# A nanobody against a DinB family protein

A glutamine projects from a helix in the middle of this binding site, with a valine and a phenylalanine beside it. It belongs to a DinB family protein from Paenibacillaceae, of which the sequence here may be a single domain. The binder was a nanobody of 112 residues.

Target sequence: MDEIYFLRHYLSSLRYRCSKAILNAPSNYPNYELGNGVRTPIEILAHMSDVIRYAQSVFDNQVQLKKESGNWNDEVQTFFNELHNLDNLMKSNGIPNKDRIIEKLIQGPLSDAMTHVGQLSMIRRMAGDSIPGENFFIAEVKVE

Starting nanobody: EVQLVESGGGLVQAGGSLRLSCVASGITLEDSFMAWYRQPPGNERDWVATILRERTDYADSVKGRFTVSRDNAKNTLYLQMNSLEPEDTATYYCWDEFNRIWGQGTLVTVSS

Here is the predicted structure of the unmutated complex.
């Protein structure tokens, strides 16, 4: 059992939970404003893509940093594509043999993205369309 | 219940073309976030392409050769594969990203 497998399983968990948070989102959700400097769902998702691209840069210094802003469907598709790209880099390049790089990936960009999934779920409820609760411990999440 | 049924696989010569179909029931593809994956013999599944509304994205290995499209009236997803190479040999699956449902797969064999 290697460290790449566990990181890739974490990516699969991130995909799974993000999918649940945004599935069937109503039209008022992507631009729902809470105020007080809180990002809207579309801004949160765009930020999550930036965070995943930062994680990609650990494996490949040629990662494209600039992305065009788009509508909600564009940002959804971009985020999932960035997860696919990160998974592919982990498979093909392996993790650099540097001090605590696995811990830094987990504590930094991967956890950042996961906390933002929680924000997406919270805003769903505040926009009037909460998602059902789930016991993720028993969810069937696999490296895809 | 959501079901995805792929078809159109078969044996094709290198340089040839093939179109795969994925017929969906229990969902409306127009509103769905769909993907194609492939699994080469003895390997993991690899992402090939996604479609959501009008936007398609492709893996680098297939860009310019493969095209995803959707026929909403038939509730069918297509993968047009051109300029096929032996490394495109795989079982191809359609995938519903949000409902997390795989089809049964269809085998594509590209011979030299």
């Amino acid at each position: 059992m290697d460290e790449i497998y566990f990181l890739r399983h974490y990516l699969s968990s991130l995909r799974y939970r993000c999918s649940k948070a945004i599935l069937n989102a109503p039209s008022n959700y992507p631009n729902y404003e809470l105020g007080n400097g809180v990002r809207t769902p579309i801004e949160i998702l765009a930020h999550m893509s930036d965070v995943i691209r930062y994680a990609q840069s650990v494996f490949d210094n040629q990662v494209q940093l600039k992305k065009e802003s788009g509508n909600w469907n564009d940002e959804v598709q971009t985020f999932f594509n960035e997860l696919h790209n990160l998974d592919n880099l982990m498979k093909s390049n392996g993790i650099p043999n540097k001090d605590r790089i696995i811990e830094k990936l987990i504590q930094g960009p991967l956890s950042d993205a996961m906390t933002h999934v929680g924000q997406l779920s919270m805003i769903r409820r505040m926009a009037g369309d909460s998602i059902p609760g789930e016991n993720f411990f028993i969810a069937e999440v696999k490296v895809e | 219940e959501v079901q995805l049924v792929e078809s159109g696989g078969g044996l094709v010569q290198a340089g040839g073309s093939l179109r795969l179909s994925c017929v969906a029931s229990g969902i409306t593809l127009e509103d769905s976030f769909m993907a194609w994956y492939r699994q080469p013999p003895g390997n993991e599944r690899d992402w090939v392409a996604t479609i959501l509304r009008e936007r398609t994205d492709y893996a680098d290995s297939v860009k310019g050769r493969f095209t995803v499209s959707r026929d909403n009236a038939k509730n069918t997803l297509y993968l047009q594969m051109n300029s096929l190479e032996p490394e495109d040999t795989a079982t191809y699956y359609c995938w519903d990203e949000f409902n997390r449902i795989w089809g049964q797969g269809t085998l594509v064999t590209v011979s030299s």

Residues are numbered sequentially along each chain, not by an antibody scheme. All structures and effects were computed, with outcomes judged from interface scores, and none was measured by experiment.

In the starting model, the nanobody's CDR1 and CDR2 loops gathered around that glutamine, Gln77, and its neighbours Val76 and Phe80. CDR3 reached a second stretch of the target, from Arg15 to Leu23, while framework residues formed salt bridges with the target's Arg8 and Lys91. Each design was made from, and compared with, the best one so far, called the baseline.

## The contacts around Gln77 and Arg15

The first design had isoleucine in place of the nanobody's Thr50, and it was expected to be a weaker binder. This CDR2 threonine had formed a hydrogen bond with the target's Gln77. Isoleucine also branches at its first side-chain carbon, but it is larger and has no hydroxyl, so it probably left the glutamine's amide facing a nonpolar group. The variant could not be placed on the target with confidence, and Thr50 stayed.

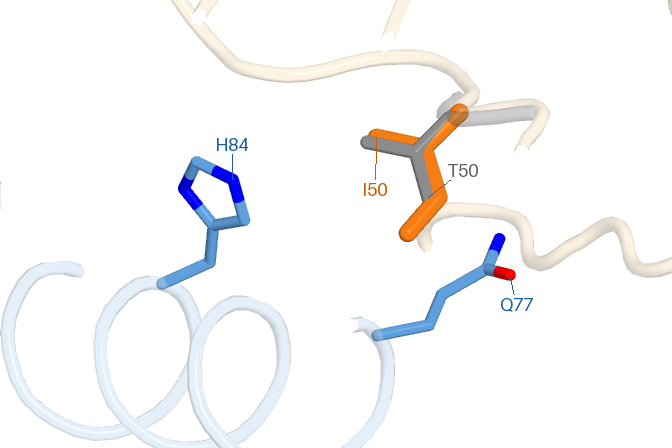
Isoleucine (new, orange) in place of Thr50 (old, gray), laid onto the baseline pose, with the target's Gln77 and His84 in blue. In every panel, a dashed line is a polar contact in that particular model; a bond that most other predictions lack is treated as absent in the text.

Serine in place of Glu97, in CDR3, was predicted to be harmful. The glutamate had formed a salt bridge with the target's Arg15 and rested against Phe80. Serine is short and uncharged, and could hardly have done either job. No reliable model of the complex emerged, and the change was dropped.

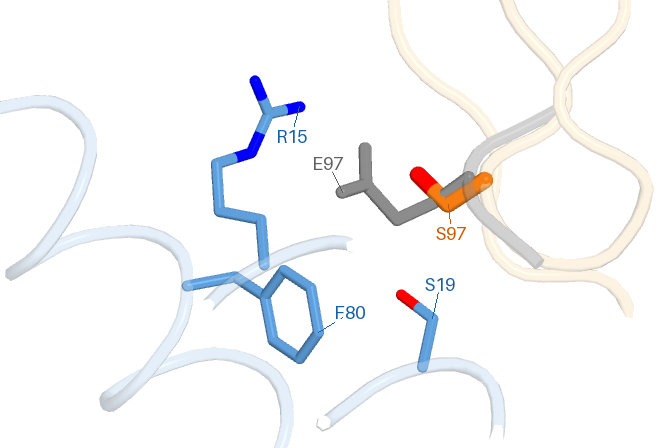
Serine in place of Glu97, laid onto the baseline pose, near the target's Arg15, Ser19 and Phe80.

## The surface around Phe80 and the flanking loops

With methionine in place of Phe33, in CDR1, predicted binding was about the same. The phenylalanine ring had lain across the target's Val76, Gln77 and Phe80, and methionine kept the latter two. The nanobody's Leu52 gained contact with Gln77, including a backbone hydrogen bond, while Thr50 lost its bond to that residue and Phe98 lost touch with the target's Ser19 and Ile22. A long, flexible, nonpolar side chain seemed able to stand in for the ring, but it offered no advantage and Phe33 remained.

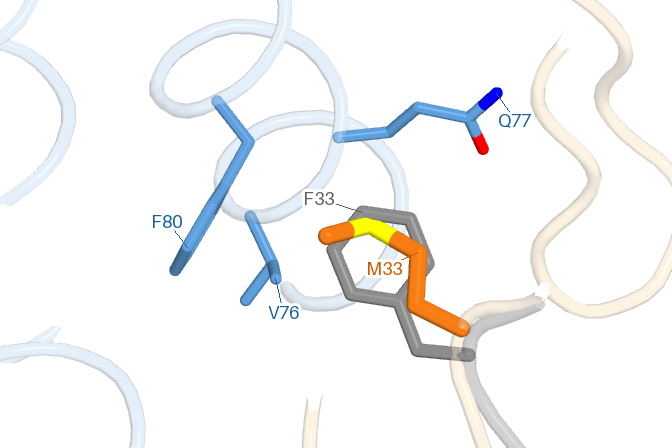
Methionine in place of Phe33, with the target's Val76, Gln77 and Phe80.

The next design combined serine in place of Leu52 with tryptophan in place of Arg100, and it was inferior by the score. Leu52, in CDR2, had covered the target's Asn73 and Val76. Arg100, in CDR3, had leaned on the target's Tyr16 and paired with Glu144. One change thus removed nonpolar surface and the other replaced a charge with a bulky ring. The position of the nanobody became uncertain, and either change or both could have been responsible. Neither was kept.

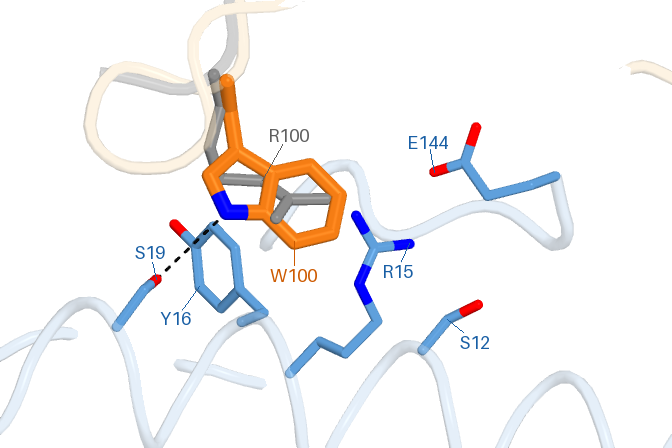
Tryptophan in place of Arg100, with the target's Ser12, Arg15, Tyr16, Ser19 and Glu144.

Glycine in place of Phe33 gave weaker predicted binding and no trustworthy arrangement of the two proteins. With no side chain, the position had nothing to lay over the target's Val76, Gln77 and Phe80, and the loop may also have become more flexible. Set beside the methionine result, this suggested that nonpolar bulk mattered here more than aromatic character. The baseline was unchanged.

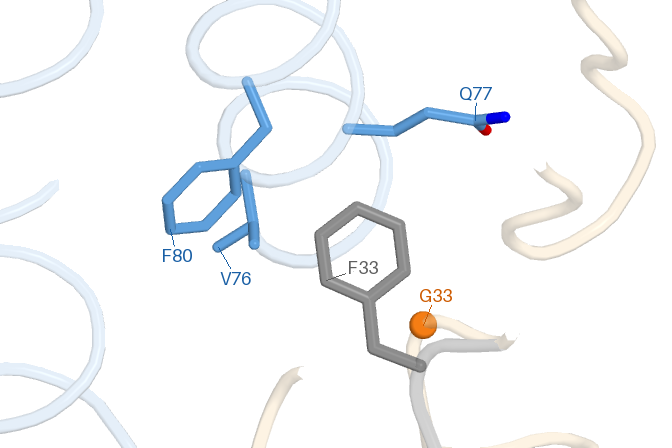
Glycine in place of Phe33, beside the target's Val76, Gln77 and Phe80.

## CDR3 and the neighbouring helices

A design with tyrosine in place of Phe98 and lysine in place of Asn99 was expected to be a stronger binder. Phe98 had nestled against the target's Ser19, Ile22 and Leu23, and tyrosine kept these contacts while also reaching Val76. Position 99 had no consistent contact with the target before or after. Elsewhere, the nanobody's Tyr37 gained a hydrogen bond to His84 and Leu52 met Gln77, while Asp57 lost its packing against Gln77 and Glu97 its packing against Phe80.

The longer reach of tyrosine was a plausible cause, but lysine could have acted through the loop's shape or the overall charge, so the credit could not be divided. Both changes entered the new baseline.

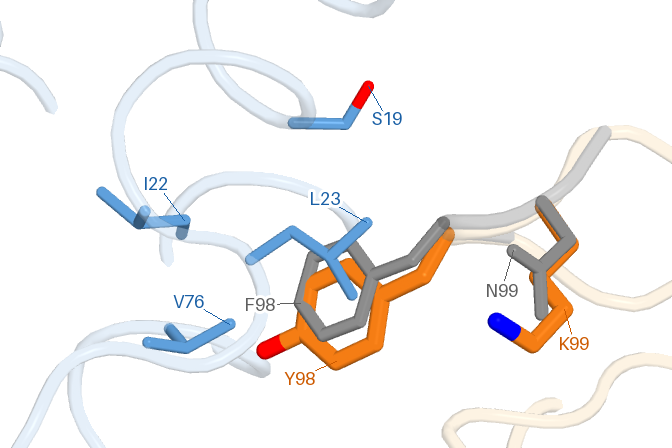
Tyrosine in place of Phe98 and lysine in place of Asn99, with the target's Ser19, Ile22, Leu23 and Val76.

Glycine in place of Glu97 was predicted to be very harmful. In this baseline the glutamate formed a hydrogen bond with the target's His84 as well as the salt bridge with Arg15. Glycine could supply neither, and the complex was no longer modelled with confidence. As with serine, the likely problem was the loss of an acidic group long enough to reach the arginine. Glu97 was retained.

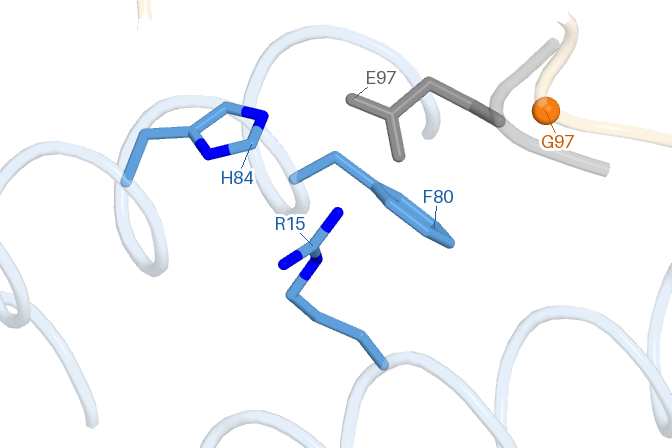
Glycine in place of Glu97, laid onto the baseline pose, near the target's Arg15, Phe80 and His84.

Predicted binding was much weaker with histidine in place of Phe33 and isoleucine in place of Tyr98. These positions had together covered the target's surface from Ser19, Ile22 and Leu23 across to Val76, Gln77 and Phe80. Histidine put a smaller, polar ring against a largely nonpolar patch, and isoleucine put a short, branched side chain where a long one had been. No dependable binding position was found, and the effects of the two changes could not be separated. Both were discarded.

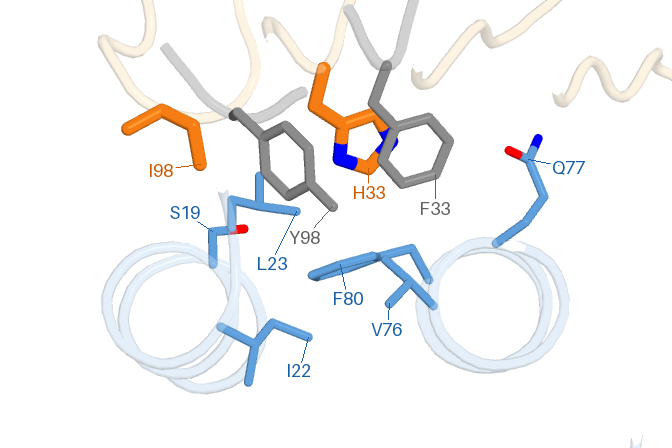
Isoleucine in place of Tyr98 and histidine in place of Phe33, with the target's Ser19, Ile22, Leu23, Val76, Gln77 and Phe80.

## The nonpolar contacts around Val76

Asparagine in place of Leu52 made the design far inferior by the score. The leucine had lain against the target's Asn73, Val76 and Gln77. Asparagine has a similar outline but ends in a polar amide, which gives up favorable contact with water when buried against a valine. The model left the nanobody's placement in doubt, suggesting that shape alone was insufficient here. Leu52 stayed.

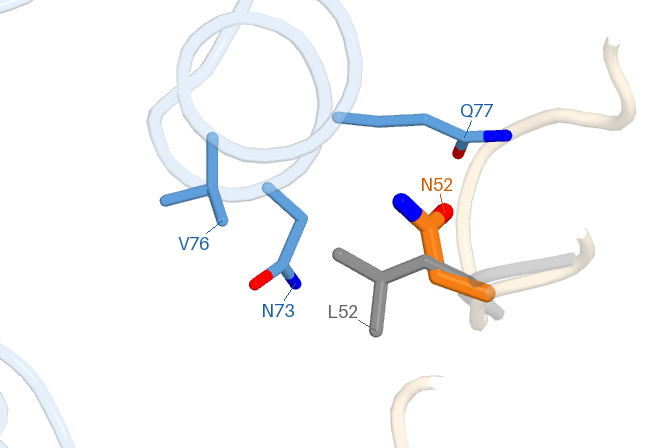
Asparagine in place of Leu52, laid onto the baseline pose, with the target's Asn73, Val76 and Gln77.

With leucine in place of Phe33, the nanobody was expected to be a weaker binder. Leucine still touched the target's Phe80 but reached neither Val76 nor Gln77. The nanobody's Thr50 gained a backbone hydrogen bond with Gln77, and Glu97 exchanged its bond to His84 for contact with Phe80. Leucine is shorter than phenylalanine or methionine, so the position appeared to need reach as well as nonpolar character. The change was not adopted.

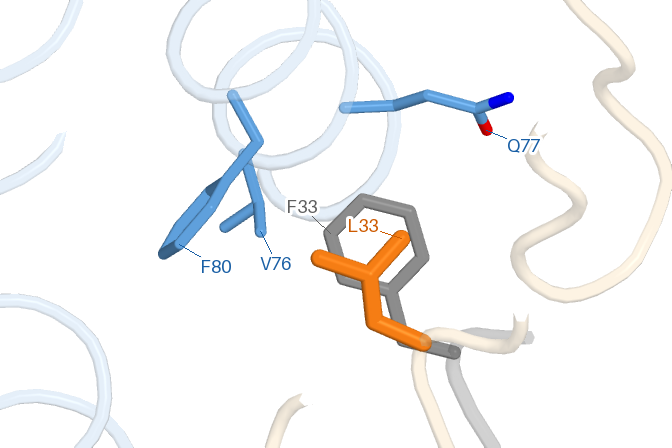
Leucine in place of Phe33, with the target's Val76, Gln77 and Phe80.

Leucine in place of Tyr98 was predicted to be very helpful. It preserved the contacts with the target's Ser19, Ile22 and Leu23, and touched Phe80 instead of Val76. The target's Glu144 switched its salt bridge from the nanobody's Arg100 to the framework residue Arg45, and Arg100 came against Ser19. The hydrogen bond from Tyr37 to His84 and the packing of Arg53 against Asn73 were lost.

A compact, nonpolar side chain may have fitted between the helices better than a ring, allowing the surrounding residues to settle differently. The earlier isoleucine was no fair test of this idea, because it had come with histidine at position 33. The Leu98 design became the baseline.

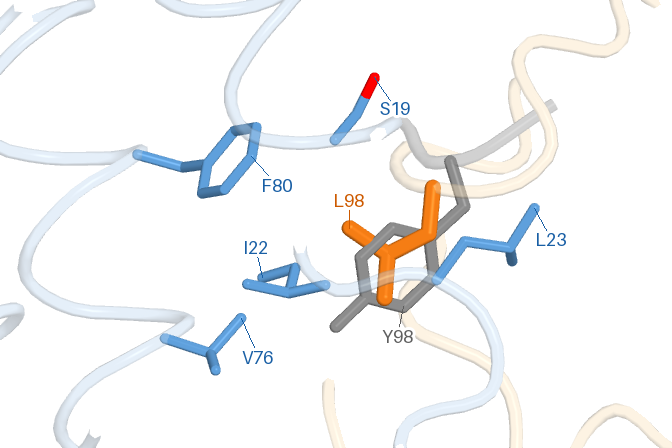
Leucine in place of Tyr98, with the target's Ser19, Ile22, Leu23, Val76 and Phe80.

Lysine in place of Leu52 led to much weaker predicted binding, with no convincing model of the complex. It brought a long, charged side chain to the spot where leucine had covered the target's Asn73, Val76 and Gln77. Every replacement tried at this position had been polar or charged, and the results were consistent with a need for nonpolar cover over Val76. Leucine was again kept.

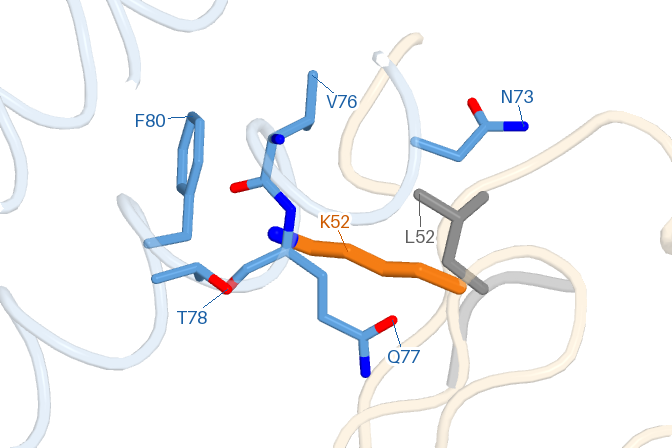
Lysine in place of Leu52, laid onto the baseline pose, with the target's Asn73, Val76, Gln77, Thr78 and Phe80.

A design carrying leucine in place of Phe33 and tryptophan in place of Arg53 was expected to be a far weaker binder. Phe33 had still spanned the target's Val76, Gln77 and Phe80, whereas Arg53, in CDR2, only grazed Asn73. The variant had no well-supported position on the target. Leucine at 33 had already been unfavorable on an earlier baseline, and the bulky tryptophan may have added to the cost, but it was never tested alone. Neither change went forward.

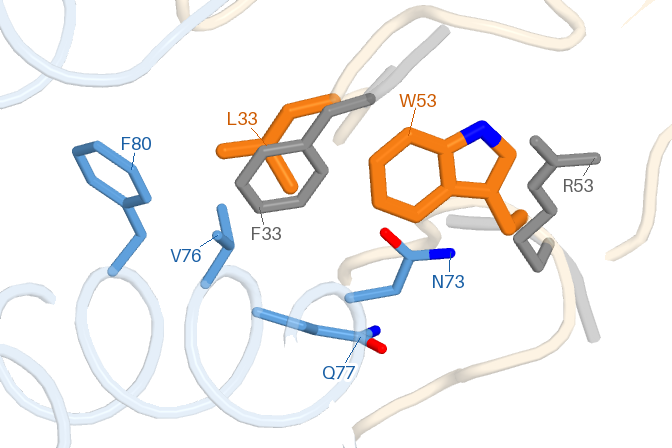
Leucine in place of Phe33 and tryptophan in place of Arg53, with the target's Asn73, Val76, Gln77 and Phe80.

## CDR2 and the amides of Gln77 and Asn81

Asparagine in place of Asp57 was predicted to be harmless but no help. In this baseline the aspartate formed hydrogen bonds with the target's Gln77 and Asn81, and asparagine kept the bond and the packing with Asn81 only. Nearby, the nanobody's Thr50 lost its bond to Gln77, Leu52 left Val76, and Arg55 shifted its packing from Gln77 to Asp74. The contacts did not explain why these losses cost so little, though the negative charge appeared dispensable. Asp57 remained.

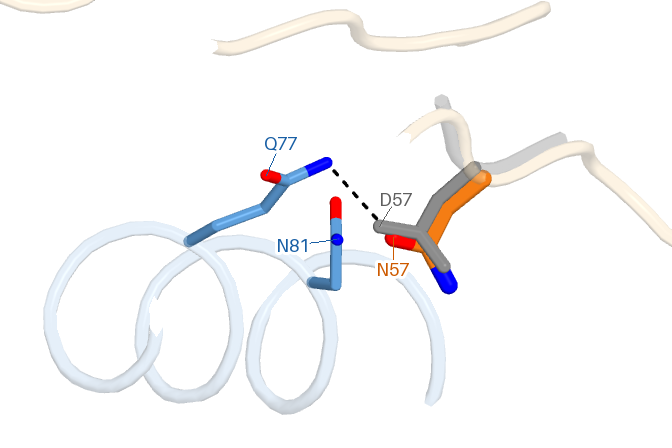
Asparagine in place of Asp57, with the target's Gln77 and Asn81.

Asparagine in place of Thr50 was superior by the score. Threonine was by then hydrogen bonded to both Gln77 and Asn81 of the target, and asparagine kept those bonds while also lying against Gln77. The nanobody's Glu97 regained contact with Phe80 and lost its bond to His84. An amide can both donate and accept hydrogen bonds and extends farther than threonine's hydroxyl, which probably suited the target's own amides. Isoleucine, by contrast, had added bulk without any polar group. Asn50 was carried forward.

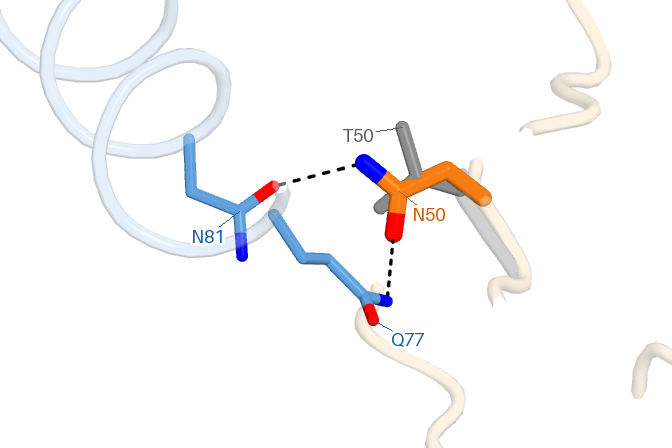
Asparagine in place of Thr50, with the target's Gln77 and Asn81.

## What the target wants from a binder

The best design overall carried Asn50, Leu98 and Lys99. It was expected to be a much stronger binder than the starting nanobody, and its interface was modelled with confidence.

Final nanobody: EVQLVESGGGLVQAGGSLRLSCVASGITLEDSFMAWYRQPPGNERDWVANILRERTDYADSVKGRFTVSRDNAKNTLYLQMNSLEPEDTATYYCWDELKRIWGQGTLVTVSS

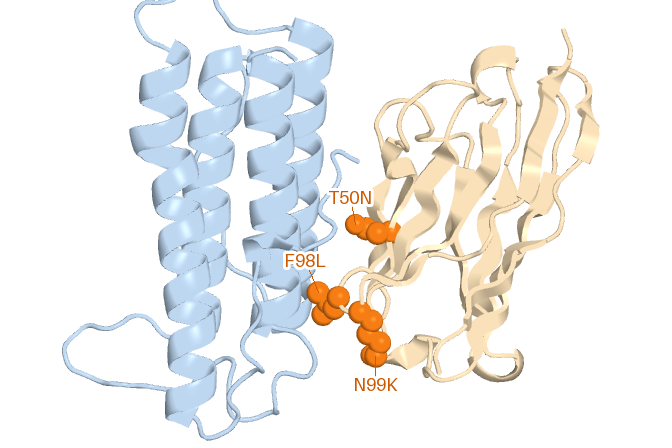
The whole final complex, with the target in pale blue, the nanobody in pale orange and the side chains that differ from the start as orange spheres.

The predictions favored nonpolar cover over the target's Val76 and Phe80 and the adjoining Ile22 and Leu23. Nanobody position 33 called for a long nonpolar side chain, phenylalanine or methionine, and position 52 did best with its original leucine. At position 98, leucine was strongly preferred to tyrosine. Lys99 made no lasting contact, and its own contribution was unknown.

Around that core, the predictions favored matched polar groups: asparagine at 50 facing the target's Gln77 and Asn81, aspartate or asparagine at 57, and glutamate at 97 opposite Arg15. The final model also had salt bridges from the nanobody's Glu44, Arg45, Asp46 and Arg55 to the target's Arg8, Glu144, Lys91 and Asp74, respectively, although those positions were never varied.

The changes to avoid, according to these predictions, were shortening the side chain at 33, putting a polar or charged residue at 52, removing the hydrogen-bonding group at 50, and giving up the acid at 97.